Substitutions in an antibody Fv against a Sphingomonas DUF6916 protein

The target was a DUF6916 domain-containing protein from an unclassified Sphingomonas.

Target sequence: MTVKFELTTFAPHVGTVFEATAHGYDEVLTLVEARPSRRAIEGADGQPFSLLLQGRRTDLYFNSGLVTLHHAVLGTMELAISPLGPRPDGTFEYQIVFN

Starting Fv, numbered sequentially along each chain: VH: QVQLKQSGPGLVAPSQSLSITCTVSGFSISDYEFSWVRQPPGKGLEWLGVIWQNGSANYNSALKSRLTISKDNSKSQVFLKMNSLQSEDTARYYCASDDFDTGGMGYWGQGTSVTVSA VL: DVLMTQSPLSLPVSLGDQASISCRSSQSLLYLDGGVNLEWYLQKPGQSPKLLIYKASNRASGVPNRFSGSGSGTDFTLKISRVEAEDLGVYYCFQSTILPQTFGGGTKLEIK

All structures and effects on binding described here were computed, and none was measured.

The first mutant, VH Asn54→Ser/Ser56→Thr, was strongly disfavored by the calculation. In the starting CDR-H2, Asn54 lay against target Leu84 and Gly85 and hydrogen-bonded to Glu93 and the backbone from Leu84 to Pro86. VH Ser56 also bonded to the target's Pro86 backbone. The mutant could not be placed reliably, but a shorter serine at 54 may have been unable to span that network.

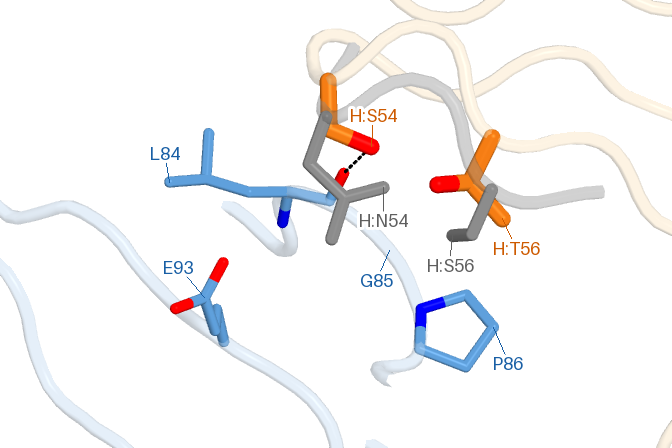
VH Asn54→Ser/Ser56→Thr beside target Leu84, Gly85, Pro86 and Glu93, with old side chains gray, new ones orange and target residues blue. Here and below, any dashes link polar atoms that lie close in one sampled model; a bond that most other predictions lack is treated as absent in the text.

VH Ser56→Asp/VL Tyr31→Phe was predicted to be very harmful. It put a charge where VH Ser56 had met target Pro86, and took the hydroxyl from a CDR-L1 ring that rested on target Asn63. No dependable complex emerged to show which mattered.

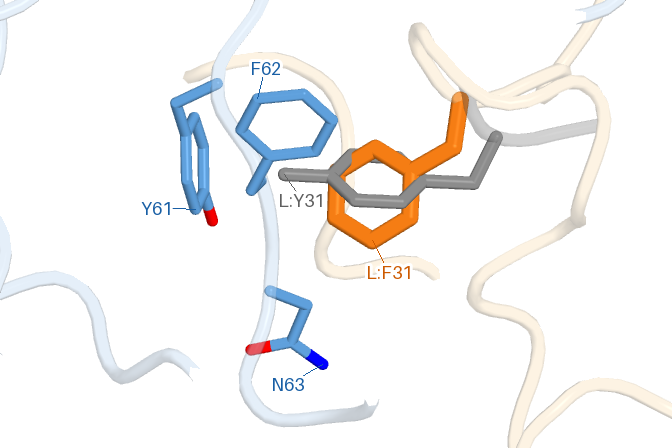
VL Tyr31→Phe with target Tyr61, Phe62 and Asn63.

VL Tyr31→Phe/Lys55→Arg was predicted to be harmless, though no improvement. VL Phe31 left target Asn63 and only grazed His23, while VL Arg55 kept lysine's hydrogen bond to the target's Ser64 backbone. Since phenylalanine was tolerated here, VH Asp56 was the likelier problem in the previous mutant.

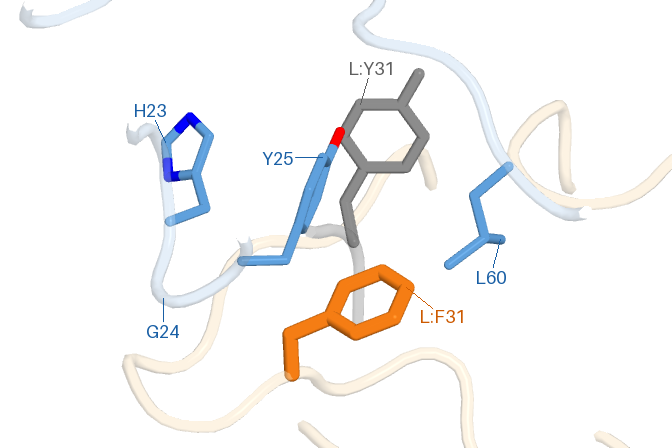
VL Tyr31→Phe near target His23, Tyr25 and Leu60, with the old binder laid onto the new pose.

The calculation strongly disfavored VH Trp52→Leu/VL Asp33→Glu. VH Trp52 had covered target Tyr61, Phe92 and the stretch from Pro83 to Pro86, whereas VL Asp33 only brushed target Ala22 and Leu66. The mutant's placement was uncertain, but losing the broad indole ring seemed the more probable cause.

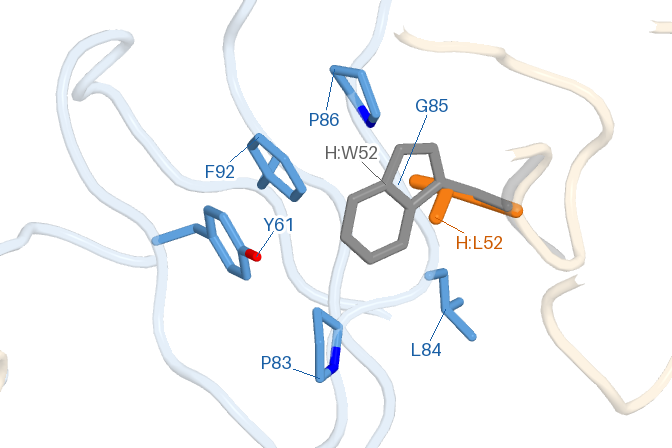
VH Trp52→Leu laid onto the earlier design's pose, with target Tyr61, Pro83 to Pro86 and Phe92.

VH Asn58→Trp/VL Lys55→Gln was also predicted to do substantial harm. A bulky ring replaced a residue at the fringe of target Pro86, and a shorter, neutral side chain replaced the lysine bonded to the target's Ser64 backbone. Without a trustworthy model, crowding could not be distinguished from a lost bond.

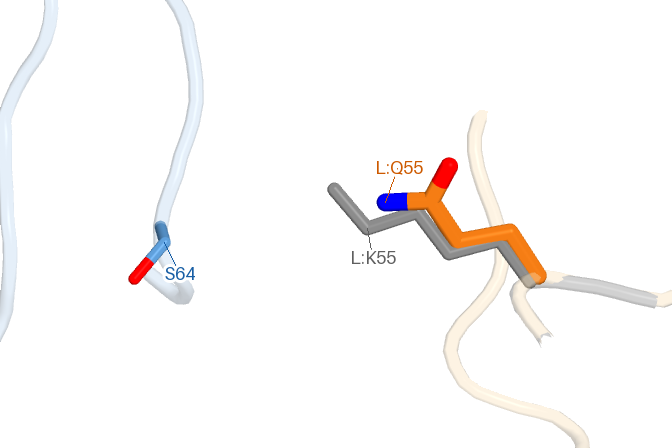
VL Lys55→Gln laid onto the earlier design's pose, with target Ser64.

With VL Tyr31→Phe/Leu32→Ile, the prediction was essentially unchanged. VL Phe31 moved from target Asn63 to Phe62, and VL Ile32 kept leucine's contact with target Phe62 but lost Tyr25. VL Leu30 meanwhile reached target His23. CDR-L1 seemed able to trade nonpolar contacts at little cost, and the starting Fv remained the best design so far.

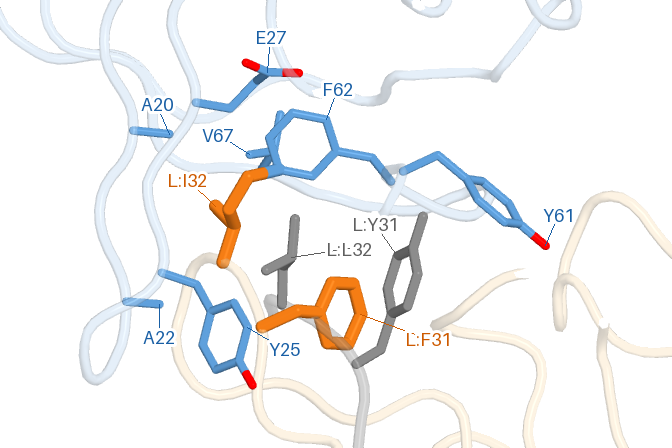
VL Tyr31→Phe/Leu32→Ile with target Ala22, Tyr25, Phe62 and Val67.

VH Ser56→Gly/VL Ile98→Arg was strongly favored by the calculation. In CDR-L3, Ile98 had made no consistent contact, but the longer arginine lay against target Tyr25, an aromatic ring well suited to its flat, charged end. VH Gly56 gave up the hydrogen bond to target Pro86, and the VL Lys55 bond to target Ser64 also disappeared, so neither was indispensable. The gain could not be assigned to one substitution, and both were carried forward in the new best design so far.

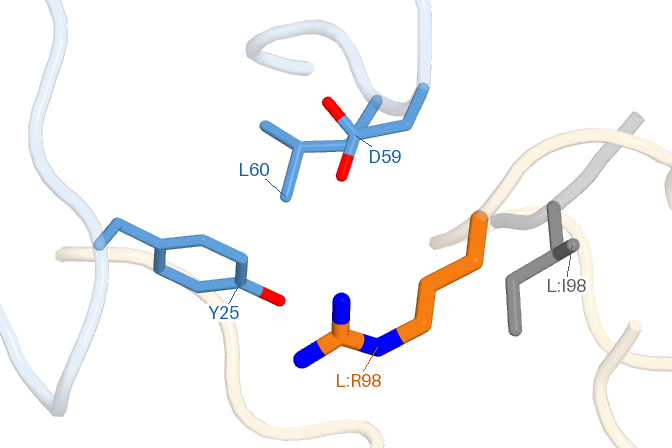
VL Ile98→Arg with target Tyr25, Asp59 and Leu60.

On that background, VH Trp52→Gln/VL Tyr31→Lys was predicted to be severely harmful and gave no credible complex. VL Tyr31 had been resting on target Phe62 and Asn63, and its replacement may have contributed. Still, glutamine, like leucine before it, probably could not cover the target's ring-rich surface from Tyr61 to Phe92 as VH Trp52 did.

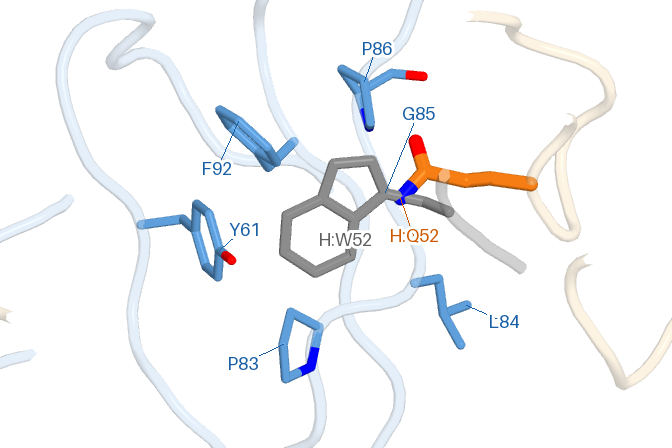
VH Trp52→Gln with target Tyr61, Pro83 to Pro86 and Phe92.

VH Gln53→Arg/VL Tyr31→Glu was predicted to be helpful. VH Arg53 kept the backbone-to-backbone hydrogen bond with target Leu84, leaned on that residue and reached Gln95 with another bond. VL Glu31 lost the tyrosine's contact with target Phe62 but hydrogen-bonded to Asn63, whose amide is a natural partner for a carboxylate. Either new bond could have helped, and the pair joined the best design so far.

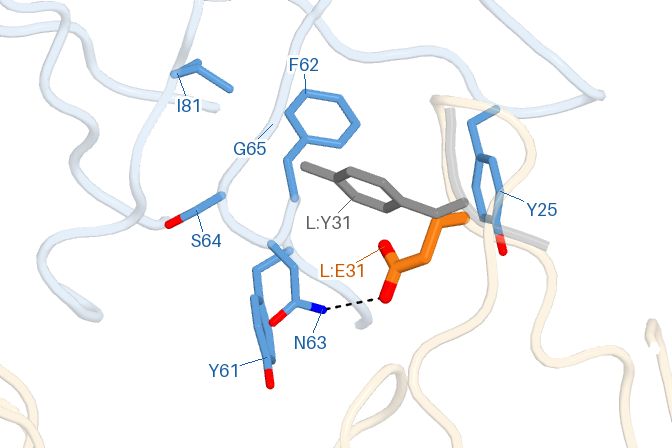
VL Tyr31→Glu with target Tyr61, Phe62, Asn63 and Ser64.

The calculation favored VL Leu32→Asn/Asn37→Asp as well. VL Leu32 had been nestled among target Thr21, Ala22, Tyr25, Phe62 and Val67, yet asparagine merely skimmed Asn63 and Ser64. VL Asp37 preserved the hydrogen bond to target Asn63. Nearby, VL Leu30 settled on target Tyr25 and Leu60, and VL Glu31 exchanged its bond to target Asn63 for contact with His23. The benefit may have come from this resettling of CDR-L1, though the contacts did not clearly explain it. Both substitutions were kept, and this became the best design so far.

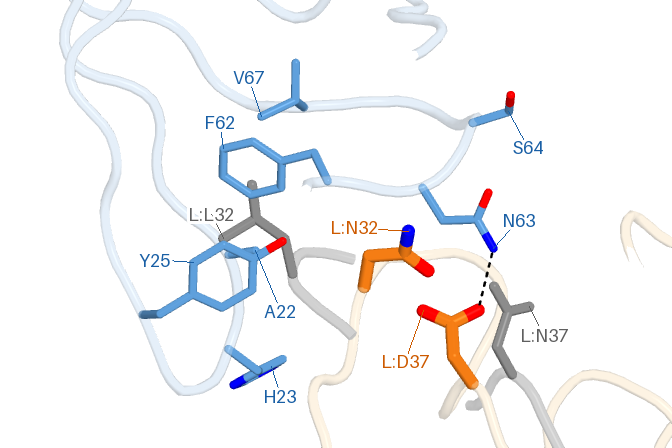
VL Leu32→Asn/Asn37→Asp with target Tyr25, Phe62, Asn63, Ser64 and Val67.

VH Arg53→Trp/VL Leu99→Tyr was heavily disfavored by the calculation. VH Trp53 retained the backbone bond to target Leu84, but CDR-L3 changed considerably. VL Leu99 had fitted against target Asp59, Leu60, Tyr61 and Phe92, with a main-chain bond to Asp59. Tyrosine kept only the Tyr61 contact, and VL Thr97 lost its own backbone bond to target Tyr61. The larger ring may have unseated the loop.

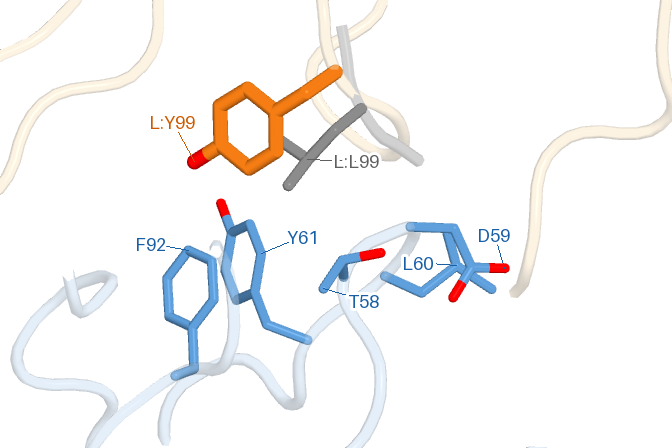
VL Leu99→Tyr with target Asp59, Leu60, Tyr61 and Phe92.

A large predicted loss came with VH Asn54→Tyr/VL Asp37→Glu, for which no reliable arrangement was found. Tyrosine was probably ill suited to the compact bonding of VH Asn54 with target Leu84 to Pro86 and Glu93. The extra methylene at VL 37 might also have misplaced the carboxylate facing target Asn63.

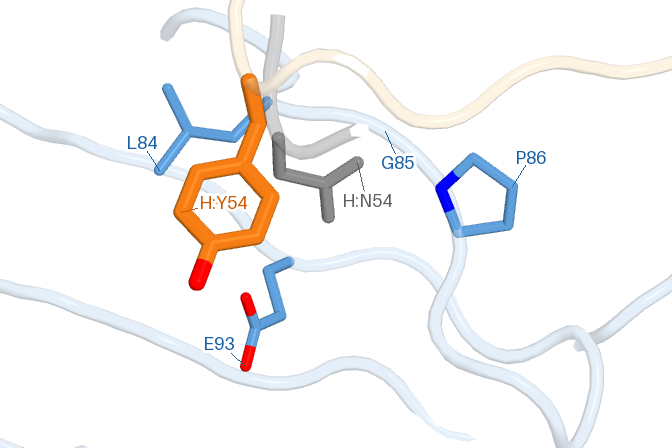
VH Asn54→Tyr with target Leu84, Gly85, Pro86 and Glu93.

VH Glu33→Ser/Asn54→Arg was predicted to be harmful. The CDR-H1 substitution removed only a glancing contact with target Pro83. VH Arg54 formed a salt bridge with target Glu93 and still touched Leu84, but all of asparagine's bonds to the target backbone were gone. VL Arg98 also came near the like charge of target Arg57. The salt bridge apparently could not make up for these changes.

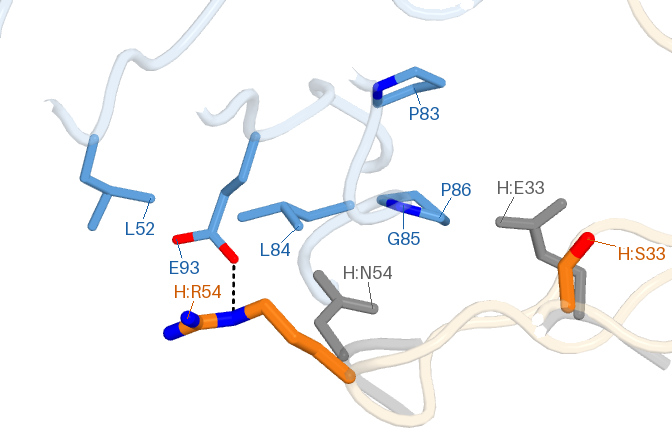
VH Glu33→Ser/Asn54→Arg with target Pro83 to Pro86 and Glu93.

VL Leu99→Asn/Gln101→Val was disfavored by the calculation. Of leucine's partners, polar VL Asn99 retained only target Tyr61, while VL Val101 could not reproduce glutamine's hydrogen bond to that tyrosine. VL Thr97 let go of target Tyr61 and Asn63, and VL Asp33 approached the like-charged target Glu78. Asparagine is close to leucine in size, so nonpolar character probably mattered too.

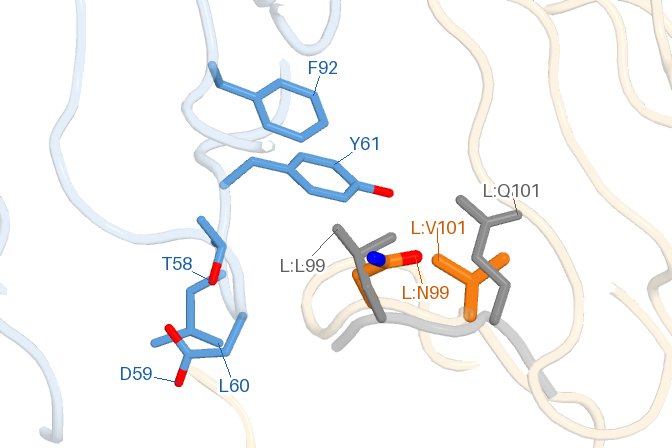
VL Leu99→Asn/Gln101→Val with target Asp59, Leu60, Tyr61 and Phe92.

For VL Ser96→His/Leu99→Phe, the predicted effect was again harmful. VL His96 made a backbone hydrogen bond to target Tyr61, which serine had scarcely contacted. VL Phe99 held target Tyr61 and Phe92 but lost Asp59 and Leu60, and VL Thr97 again came away from the target. A hydrophobic side chain at 99 seemed insufficient without leucine's shape.

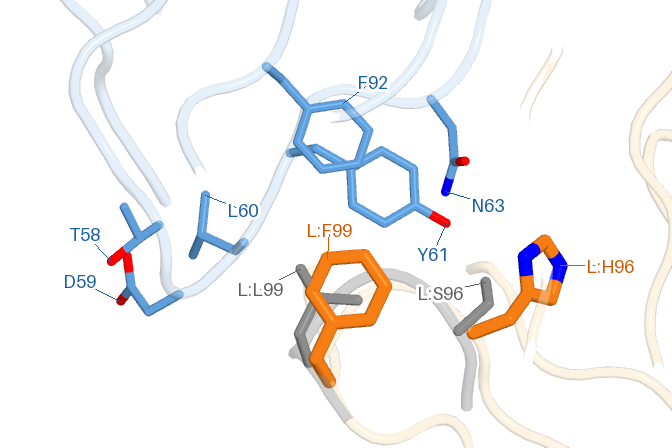
VL Ser96→His/Leu99→Phe with target Asp59, Leu60, Tyr61, Asn63 and Phe92.

The calculation weighed heavily against VH Arg53→Trp/VL Leu99→Arg. VL Arg99 lay along target Tyr61 and Phe92 and bonded to the backbone of Thr58 and Gly90. However, the main-chain bonds from VL 99 to target Asp59 and from VL Thr97 to target Tyr61 were lost, as with every replacement of this leucine. VH Trp53 kept its bond to target Leu84, but it appeared in both of the most damaging Leu99 mutants and may have shared the blame.

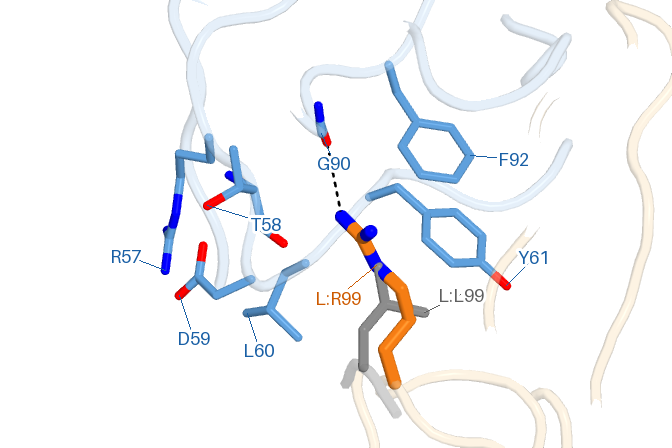
VL Leu99→Arg with target Thr58, Asp59, Tyr61, Gly90 and Phe92.

VH Arg53→Gln/VL Thr97→Val was predicted to be very harmful. Valine resembles threonine without the hydroxyl, yet VL Val97 lost the backbone bond to target Tyr61 and only brushed Leu60, Tyr61 and Asn63. VL Leu30 and Leu99 both left target Leu60, and VH Gln53 lacked the bond to target Leu84. Because glutamine had made that bond in earlier designs, the valine was the stronger suspect, perhaps because the hydroxyl helped shape CDR-L3.

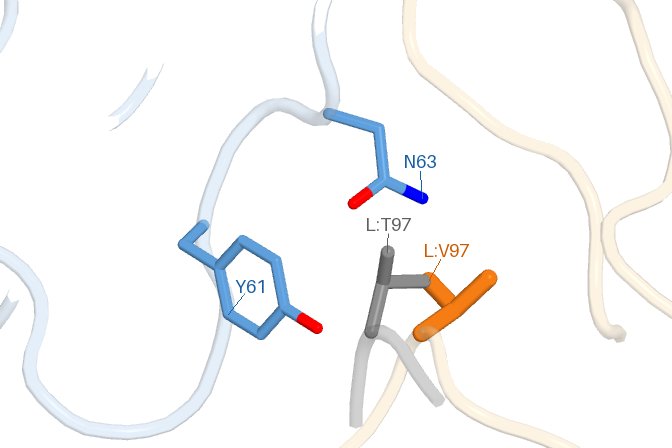
VL Thr97→Val with target Tyr61 and Asn63.

The best design overall therefore carried VH Gln53→Arg/Ser56→Gly and VL Tyr31→Glu/Leu32→Asn/Asn37→Asp/Ile98→Arg. The calculation favored it strongly over the starting Fv and modelled its interface with confidence.

Final sequence: VH: QVQLKQSGPGLVAPSQSLSITCTVSGFSISDYEFSWVRQPPGKGLEWLGVIWRNGGANYNSALKSRLTISKDNSKSQVFLKMNSLQSEDTARYYCASDDFDTGGMGYWGQGTSVTVSA VL: DVLMTQSPLSLPVSLGDQASISCRSSQSLLENDGGVDLEWYLQKPGQSPKLLIYKASNRASGVPNRFSGSGSGTDFTLKISRVEAEDLGVYYCFQSTRLPQTFGGGTKLEIK

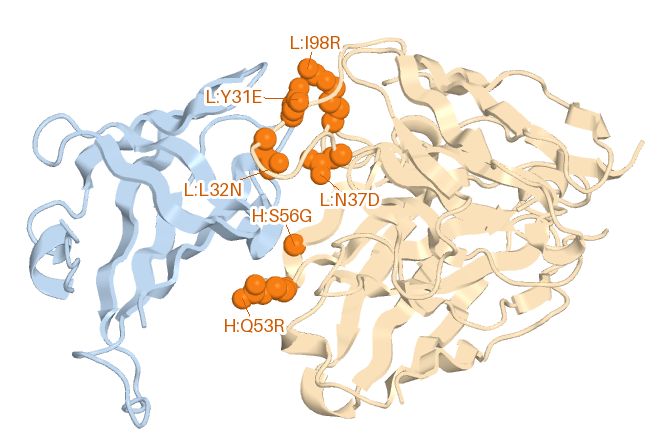
The whole final complex, with the target pale blue, the binder pale orange and side chains that differ from the start as orange spheres.

The predictions favored a binder that gripped two stretches of target backbone and covered the aromatic residues between them. At target Pro83 to Pro86, that meant the broad ring of VH Trp52, which also reached target Tyr61 and Phe92, and the compact amide of VH Asn54. Arginine at VH 53 and glycine at VH 56 accompanied gains. At target Asp59 to Tyr61, it meant VL Thr97 and the branched, nonpolar VL Leu99 pairing backbone to backbone, with VL Gln101 bonding to target Tyr61 and arginine at VL 98.

CDR-L1 allowed more variety. The favored version placed VL Leu30 on target Tyr25 and Leu60, VL Glu31 on target His23, VL Asp33 at the target's Leu66 backbone and VL Asp37 at target Asn63. Although substitutions were tested only in pairs, the predictions argued against shrinking VH Trp52, replacing VH Asn54 or VL Leu99, putting valine at VL 97, and accepting a new salt bridge or side-chain bond at the expense of the backbone pairing.